Nanobody changes against an Alistipes winged helix-turn-helix protein

The target is a winged helix-turn-helix domain-containing protein from Alistipes sp.

Target sequence, possibly a single domain of the protein: METNGPKNRIRAHFLGGGTLTVLKALDLYSTTELRSVVWRLRQDGYDIRNRRIRIKAADGGLRHVKEYYLFQ

Starting nanobody, numbered sequentially rather than by an antibody scheme: QVQLVESGGGLVQAGGSLRLSCAASGFTSSINSTGWYRQAPGKEREFVAAINVRSGRTYYADSVKGRFTISRDNAKNTVYLQMNSLKPEDTAVYYCAVHVRDSSRGSSIPTYWGQGTQVTVSS

Predicted structure:
């Protein structure tokens, strides 16, 4: 399978119904540019929304992070 | 066994039309979206169009908006790409792509690819 740039991989993730946080995008797709890719996808007509979610940090504490998802 | 079968490619003169089909079978995971990508010689594979299976919402690359239409026959699990007003720049191998929702925790979203069908647009 050919390697695609971050925009294509993030697009495919959203088209598959997945969600992303900045840390998840780094973990899954080796990119720190989720926000800029989301901006470009929004310019292309993708209805990407965000919501605040709570996740459990490695130290056991709760963190609030932005989760991006494609409204379909 | 997962299969994606593309058809409808060929040779056509500029200004002409073609209709590509992609029939999907053998998927055990839920298909979320089906789409088309293309790759011209010496270029990276690029997104063309996609359709969400449940909502019917469509997405297009800017280069094909107004000329290409993606649609889905729900009864046959088949997705079509109607390509009108074809240009030599549309010459490429066209690949069907299925984006499935992976229920496994922490996984990237898998994309399944067809074998490709050649579209050649002559001047």
């Amino acid at each position: 399978m050919e390697t695609n740039g971050p925009k294509n991989r993030i697009r495919a993730h959203f088209l598959g119904g997945g969600t992303l946080t900045v840390l998840k995008a780094l973990d899954l797709y080796s990119t720190t540019e989720l926000r800029s890719v989301v901006w470009r996808l929004r310019q292309d007509g993708y209805d990407i929304r965000n919501r605040r979610i709570r996740i459990k940090a490695a130290d056991g504490g709760l963190r609030h992070v932005k989760e991006y998802y494609l409204f379909q | 066994q997962v299969q994606l079968v593309e058809s409808g490619g060929g040779l056509v003169q500029a200004g002409g039309s073609l209709r590509l089909s992609c029939a999907a079978s053998g998927f055990t995971s839920s298909i979320n979206s089906t789409g088309w990508y293309r790759q011209a010689p010496g270029k990276e594979r690029e997104f063309v169009a996609a359709i969400n299976v449940r909502s019917g919402r469509t997405y297009y690359a800017d280069s094909v908006k107004g000329r290409f239409t993606i649609s889905r026959d729900n009864a046959k699990n088949t997705v079509y790409l109607q390509m009108n007003s074809l240009k030599p720049e549309d010459t490429a191998v066209y690949y069907c792509a299925v984006h499935v929702r992976d229920s496994s925790r922490g996984s990237s979203i898998p994309t399944y690819w067809g074998q490709g069908t050649q579209v050649t647009v002559s001047s």

All structures and binding effects described here come from computation, not from measurement.

1. Y59V is predicted to be a large regression from the starting design, which serves as the baseline until a mutant improves on it. Binder Y59, in CDR2, lays its ring against target L15, Y46 and L70. With valine there, no reliable bound arrangement emerges. Valine is also hydrophobic, but it is probably too short to cover this patch. Y59 stays.

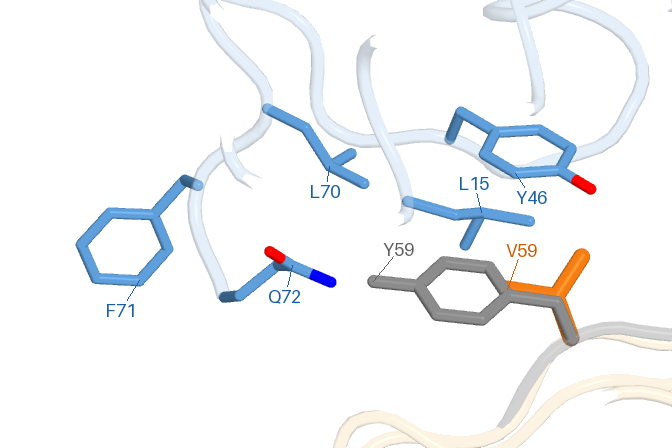
Y59V laid onto the earlier design's pose, with the old side chain gray, the new one orange, and target L15, Y46, L70, F71 and Q72 blue. Only one of the repeated predictions is pictured each time, with dashes for its possible hydrogen bonds; the text counts only contacts that most of the models share.

2. The N52W mutant, set against the baseline, is modelled as a far weaker binder. In CDR2, binder N52 rests against target Q72 and forms a hydrogen bond with it. The mutant cannot be placed on the target with confidence, which suggests that a bulky indole is a poor substitute for a compact polar amide here. The change is dropped.

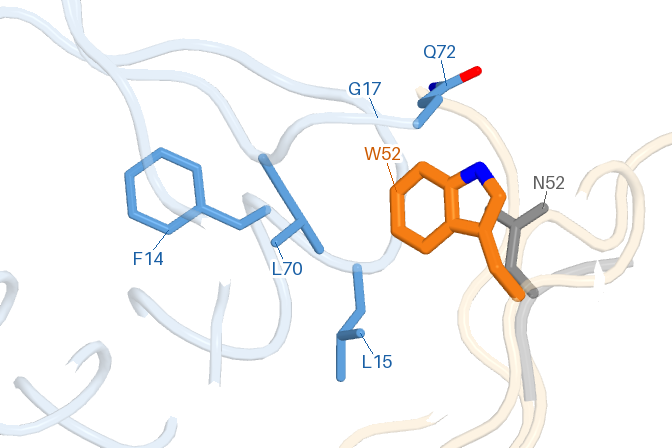
N52W, shown with target F14, L15, G17, L70 and Q72.

3. For N52Y, the prediction is impaired binding. Tyrosine still touches target Q72 but loses the hydrogen bond to it. The binder adopts a different pose, in which the new side chain lies against target G17 and hydrogen-bonds to the backbone of F14 and G17. These new bonds apparently do not make up for the original arrangement, and N52 stays.

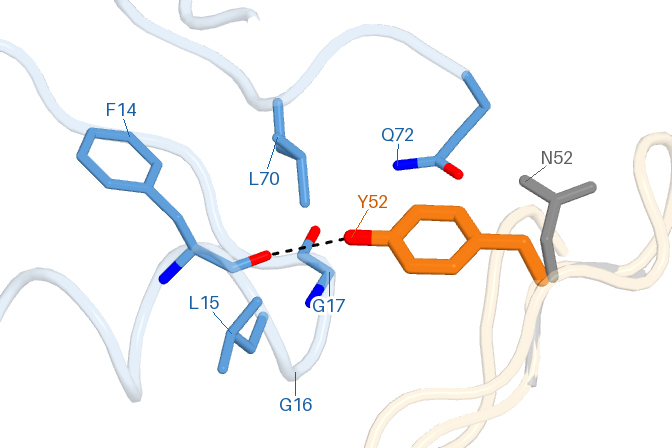
N52Y near target F14, L15, G17 and Q72, with the old binder laid onto the new pose.

4. The N32Q change is computed to be about neutral for binding. Binder N32, in CDR1, sits against target L15 and G16 and hydrogen-bonds to the L15 backbone and to Q72. The longer glutamine gives up those bonds and lies against target G16 and G17. Meanwhile binder Y59 gains a hydrogen bond to target Q72, which may offset the loss. The baseline keeps N32.

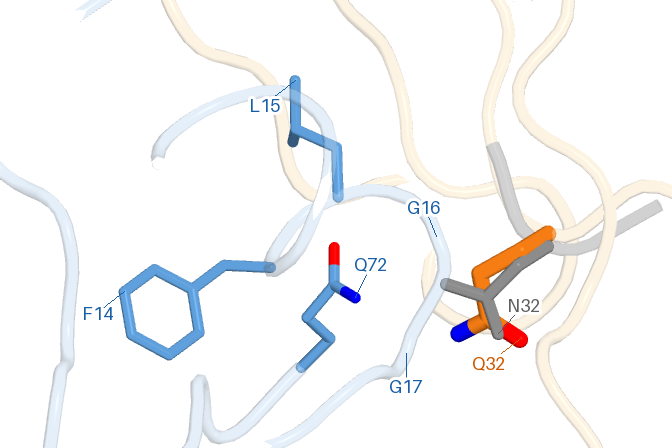
N32Q, shown with target F14, L15, G16, G17 and Q72.

5. The H99F mutant's affinity for the target is estimated to be higher than the baseline's. This CDR3 position contacts target A12 and L15 before and after the change, and binder Y37, in the framework, gains a contact with target T3. Alanine and leucine side chains offer no partner for histidine's ring nitrogens, so a wholly nonpolar ring plausibly suits them better. H99F is carried forward.

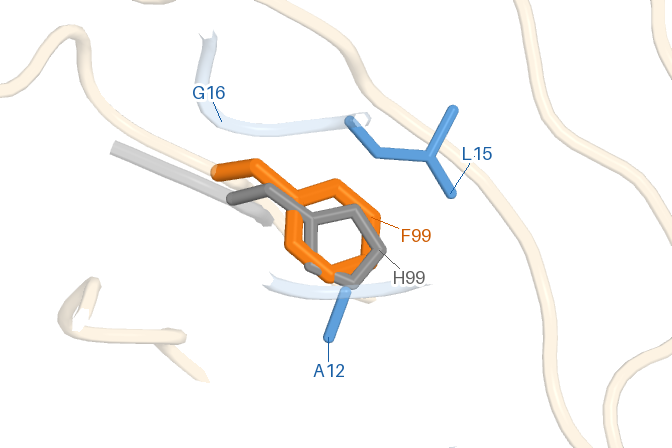
H99F, shown with target A12, L15 and G16.

6. G106Q brings essentially no predicted shift from the new baseline. Like glycine, glutamine at this CDR3 position only grazes target K24 and L28. Elsewhere, binder E44 meets target T3 and hydrogen-bonds to the backbone of target N4, and the backbone of binder R105 bonds to target K24. Binder Y37 loses its contact with target T3. The added contacts bring no evident net benefit, and G106 stays.

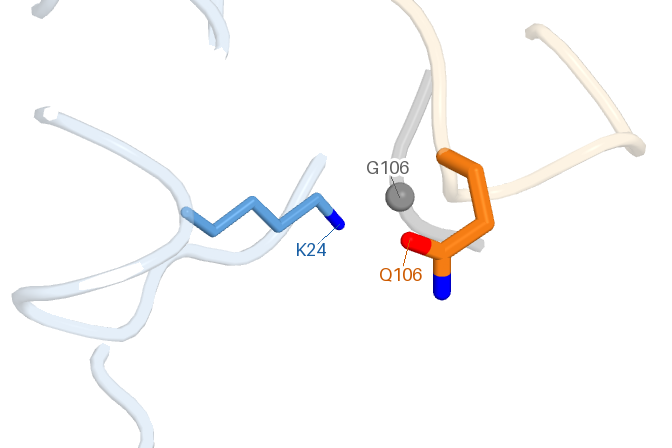
G106Q, shown with target K24.

7. The T28I mutant is expected to bind about as well as the baseline. Neither threonine nor isoleucine at this CDR1 position makes lasting contact with the target, so the added hydrophobic surface probably has nothing to bury itself against. The change is not kept.

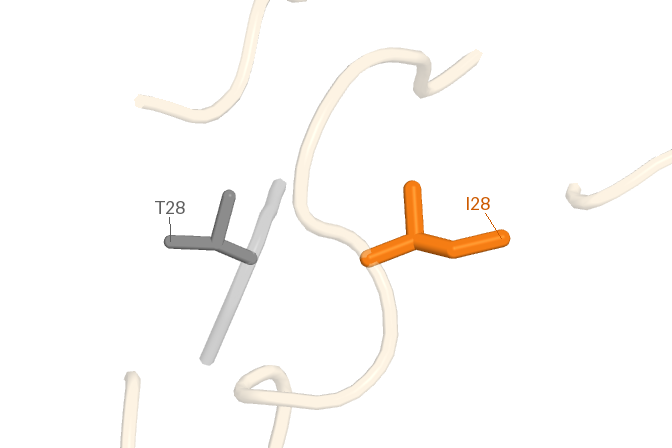
T28I, with the old binder laid onto the new pose and no target residue near enough to draw.

8. Modelling S33F gives severely impaired binding. Binder S33, in CDR1, sits against target L15 and hydrogen-bonds to its backbone, whereas the mutant yields no convincing complex. Binder A50, Y59 and F99 also surround that leucine, so there is probably no room for another ring, however well it might suit leucine chemically. S33 stays.

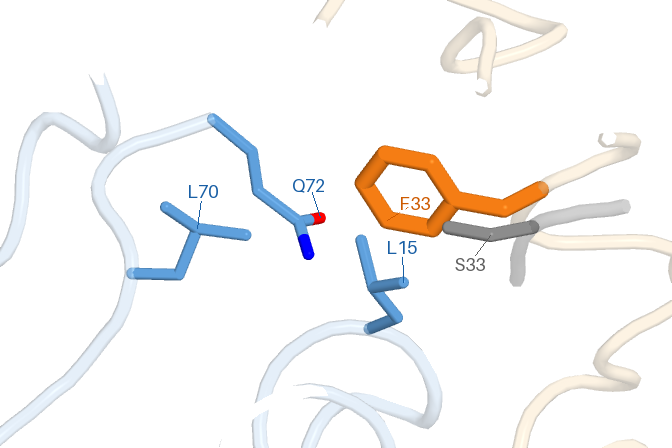
S33F, shown with target L15, L70 and Q72.

9. The S107G change is predicted to make little difference to binding. This CDR3 position only brushes target H13 and L28, whether it holds serine or glycine. The hydroxyl seems to contribute little at the edge of the interface, and the baseline is left as it is.

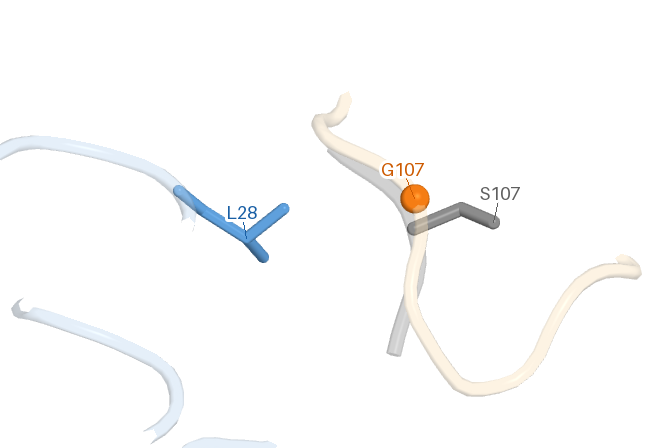
S107G, shown with target L28.

10. The S33A mutant's estimated affinity is close to the baseline's. Alanine keeps the contact with target L15 but loses the hydrogen bond to its backbone, and binder Y37 leaves target T3. Taken with S33F, this suggests that small size matters more at binder position 33 than the hydrogen bond does. S33 is retained.

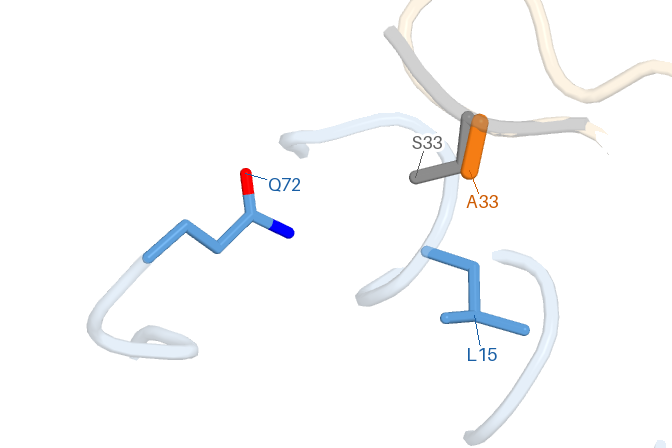
S33A, shown with target L15 and Q72.

11. G106P comes out level with the baseline in predicted binding. Glycine's glancing contact with target K24 and L28 disappears, as do the contacts of binder Y37 with target T3 and binder S108 with target Y29. The loop appears to tolerate a more constrained backbone here, and those peripheral contacts look dispensable. The change is not adopted.

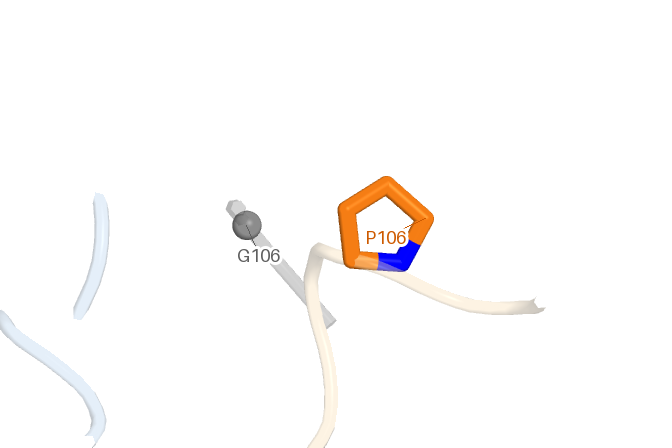
G106P, with the old binder laid onto the new pose and no target residue within drawing range.

12. Compared with the baseline, the S55I mutant is a weaker binder in the model. Binder S55, in CDR2, hydrogen-bonds to the backbone of target Q72, while isoleucine can only lean against that residue. Binder N32 also loses its hydrogen bond to target Q72, and binder N52 its close packing there. The branched nonpolar side chain seems to unsettle a shared polar network, and S55 stays.

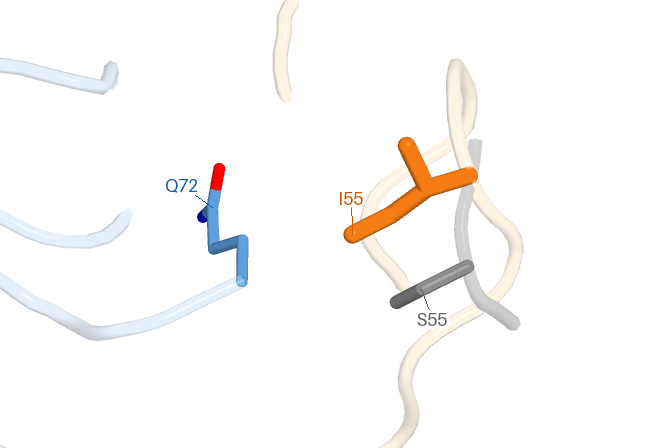
S55I, shown with target Q72.

13. The computed result for N32S is greatly impaired binding. Serine preserves the hydrogen bond to the backbone of target L15 and the contact with G16, but makes no bond to target Q72. It may be too short to bridge the two sites, and no replacement bond appears as it does with N32Q. That loss may explain only part of so large a drop. N32 stays.

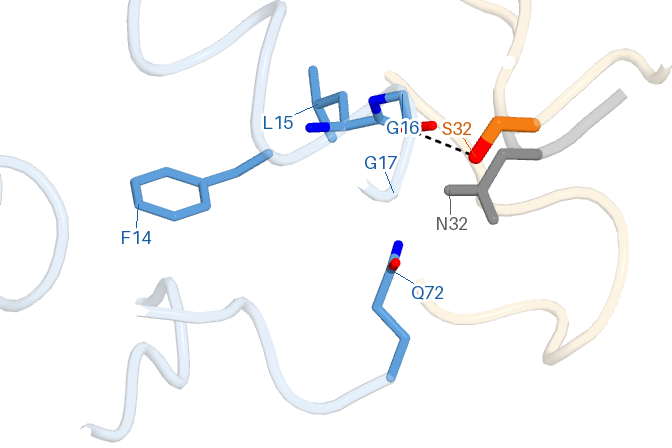
N32S, shown with target F14, L15, G16, G17 and Q72.

14. The N32T change is predicted to hurt binding. Threonine stays against target G16 and bonds to its backbone, giving up the bonds to target L15 and Q72. Binder R101 gains a hydrogen bond to the backbone of target G17, while binder Y37 and S108 lose target T3 and Y29, respectively. An unreplaced bond to target Q72 is again a plausible cost, and the change is dropped.

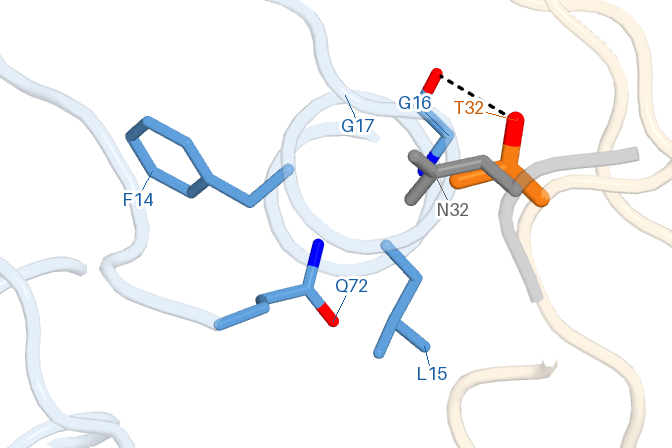
N32T, shown with target F14, L15, G16, G17 and Q72.

15. The N52F mutant's affinity is estimated to be far below the baseline's. The ring contacts target L15, L70 and Q72 but cannot make asparagine's hydrogen bond to Q72. Binder F47 gains contact with target Y46, binder R57 meets target F71, and binder Y59 bonds to that residue's backbone. However, binder N32 loses its bond to target Q72, and binder S33 and Y37 part from target L15 and T3, respectively. Extra nonpolar contact seems a poor trade for the polar network, so N52 stays.

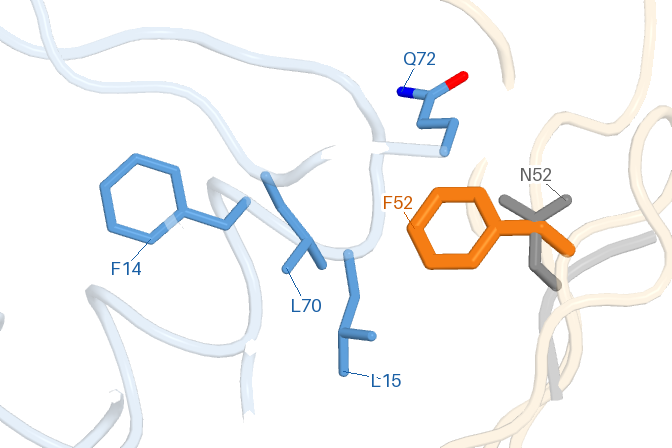
N52F, shown with target F14, L15, L70 and Q72.

16. S33E is a large predicted step down from the baseline. Serine fits against target L15 and bonds to its backbone, but the glutamate mutant has no dependable placement. A longer side chain probably crowds this spot, and burying a negative charge beside a leucine would add to the cost. The change is discarded.

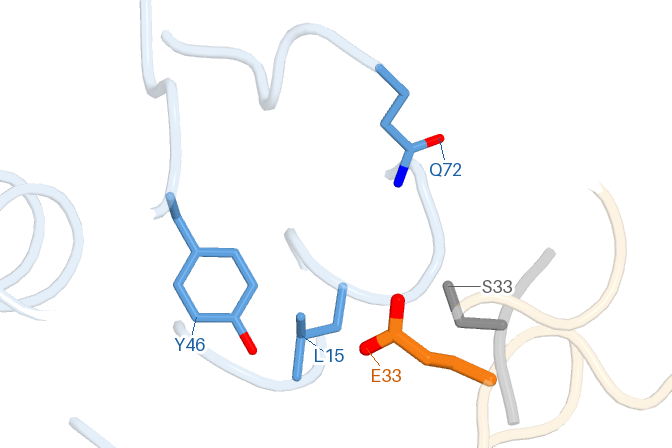
S33E, shown with target L15, Y46 and Q72.

17. The P110T mutant, set against the baseline, is predicted to be a stronger binder. Neither residue at this CDR3 position keeps a contact with the target, and binder S108 loses its contact with target Y29, so the contacts do not explain the gain. Replacing proline might let the loop settle more comfortably around neighbouring binder I109, but that is conjecture. P110T joins H99F in the baseline.

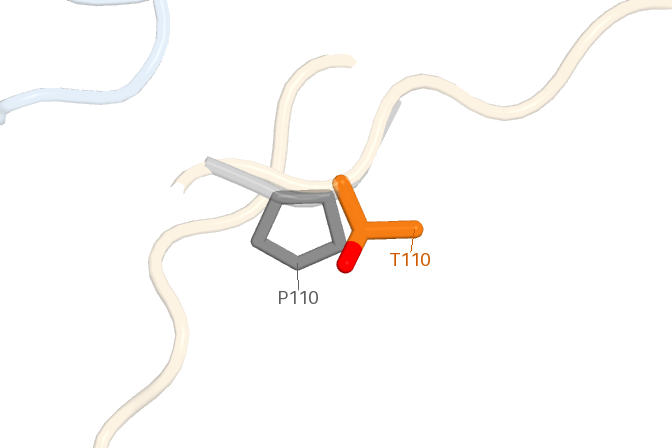
P110T, with no target residue close enough to be drawn.

18. Modelling N52F on this updated baseline gives impaired binding. The ring again trades the hydrogen bond to target Q72 for packing against L15, L70 and Q72. Binder F47 and R57 gain target Y46 and F71, respectively, and binder S55 bonds to the backbone of target Q72. Binder S33 and Y59 lose contact with target L15, suggesting that the ring displaces useful packing. N52 is kept.

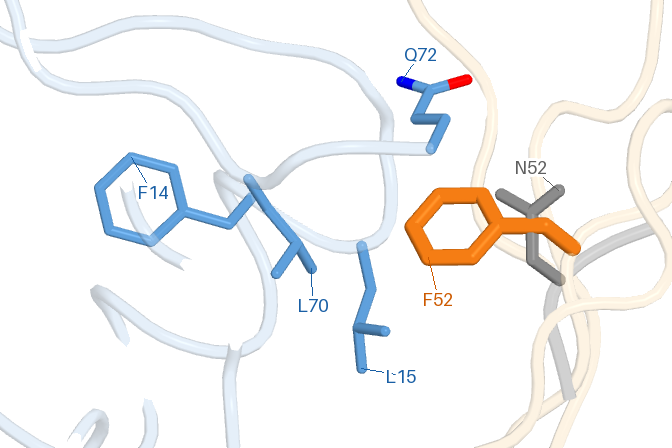
N52F in the binder carrying P110T, shown with target F14, L15, L70 and Q72.

19. The N32D change is expected to weaken binding. Aspartate keeps only the contact with target G16, losing the packing against L15 and the hydrogen bonds to its backbone and to Q72. Binder S55 gains some contact with target Q72. Aspartate has nearly asparagine's shape, but its charged side chain cannot donate a hydrogen bond, which probably accounts for the loss. N32 stays.

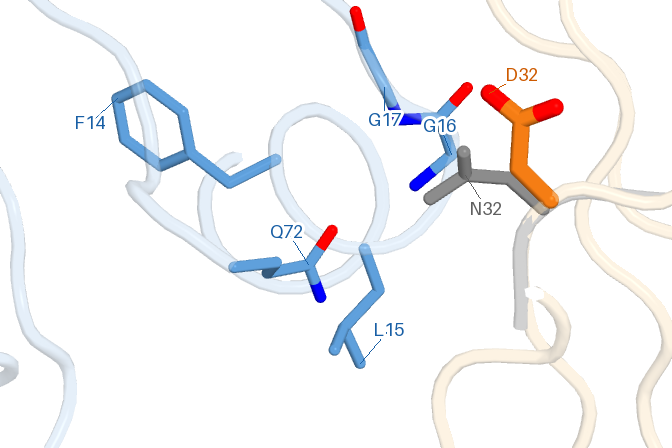
N32D, shown with target F14, L15, G16, G17 and Q72.

The best design overall is H99F+P110T. It is predicted to bind far better than the starting nanobody, with moderate confidence in the modelled interface.

Final sequence: QVQLVESGGGLVQAGGSLRLSCAASGFTSSINSTGWYRQAPGKEREFVAAINVRSGRTYYADSVKGRFTISRDNAKNTVYLQMNSLKPEDTAVYYCAVFVRDSSRGSSITTYWGQGTQVTVSS

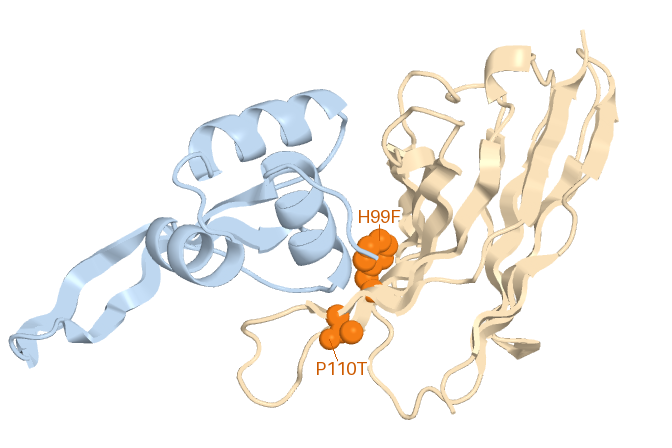
The whole final complex, with the target pale blue, the binder pale orange, and the side chains changed by H99F+P110T as orange spheres.

The predictions favor a binder that encloses target L15 with nonpolar side chains and meets target Q72 with polar ones. Around the leucine, binder position 99 does better with phenylalanine than histidine, position 59 much better with tyrosine than valine, and position 33 calls for a small residue such as serine or alanine. Around the glutamine, they favor asparagine at binder position 52, serine at 55, and a neutral amide, asparagine or glutamine, at 32. Threonine is preferred to proline at binder position 110, for reasons that remain unclear.

In the final model, binder A50 also touches target L15, binder I109 covers target H13 and G16, and binder R57 bonds to the backbone of target G45. Framework residues Y37, R45, F47 and W113 together reach target M1, T3 and R11, while binder D62 lies near the like charge of target D44. Preferences at these positions are untested.

The changes tried at binder positions 28, 106 and 107 leave predicted binding about the same. The predictions argue against aromatic rings at binder position 52, bulky or acidic residues at 33, isoleucine at 55, and serine, threonine or aspartate at 32. New contacts elsewhere generally do not repay a net loss of hydrogen bonding to target Q72.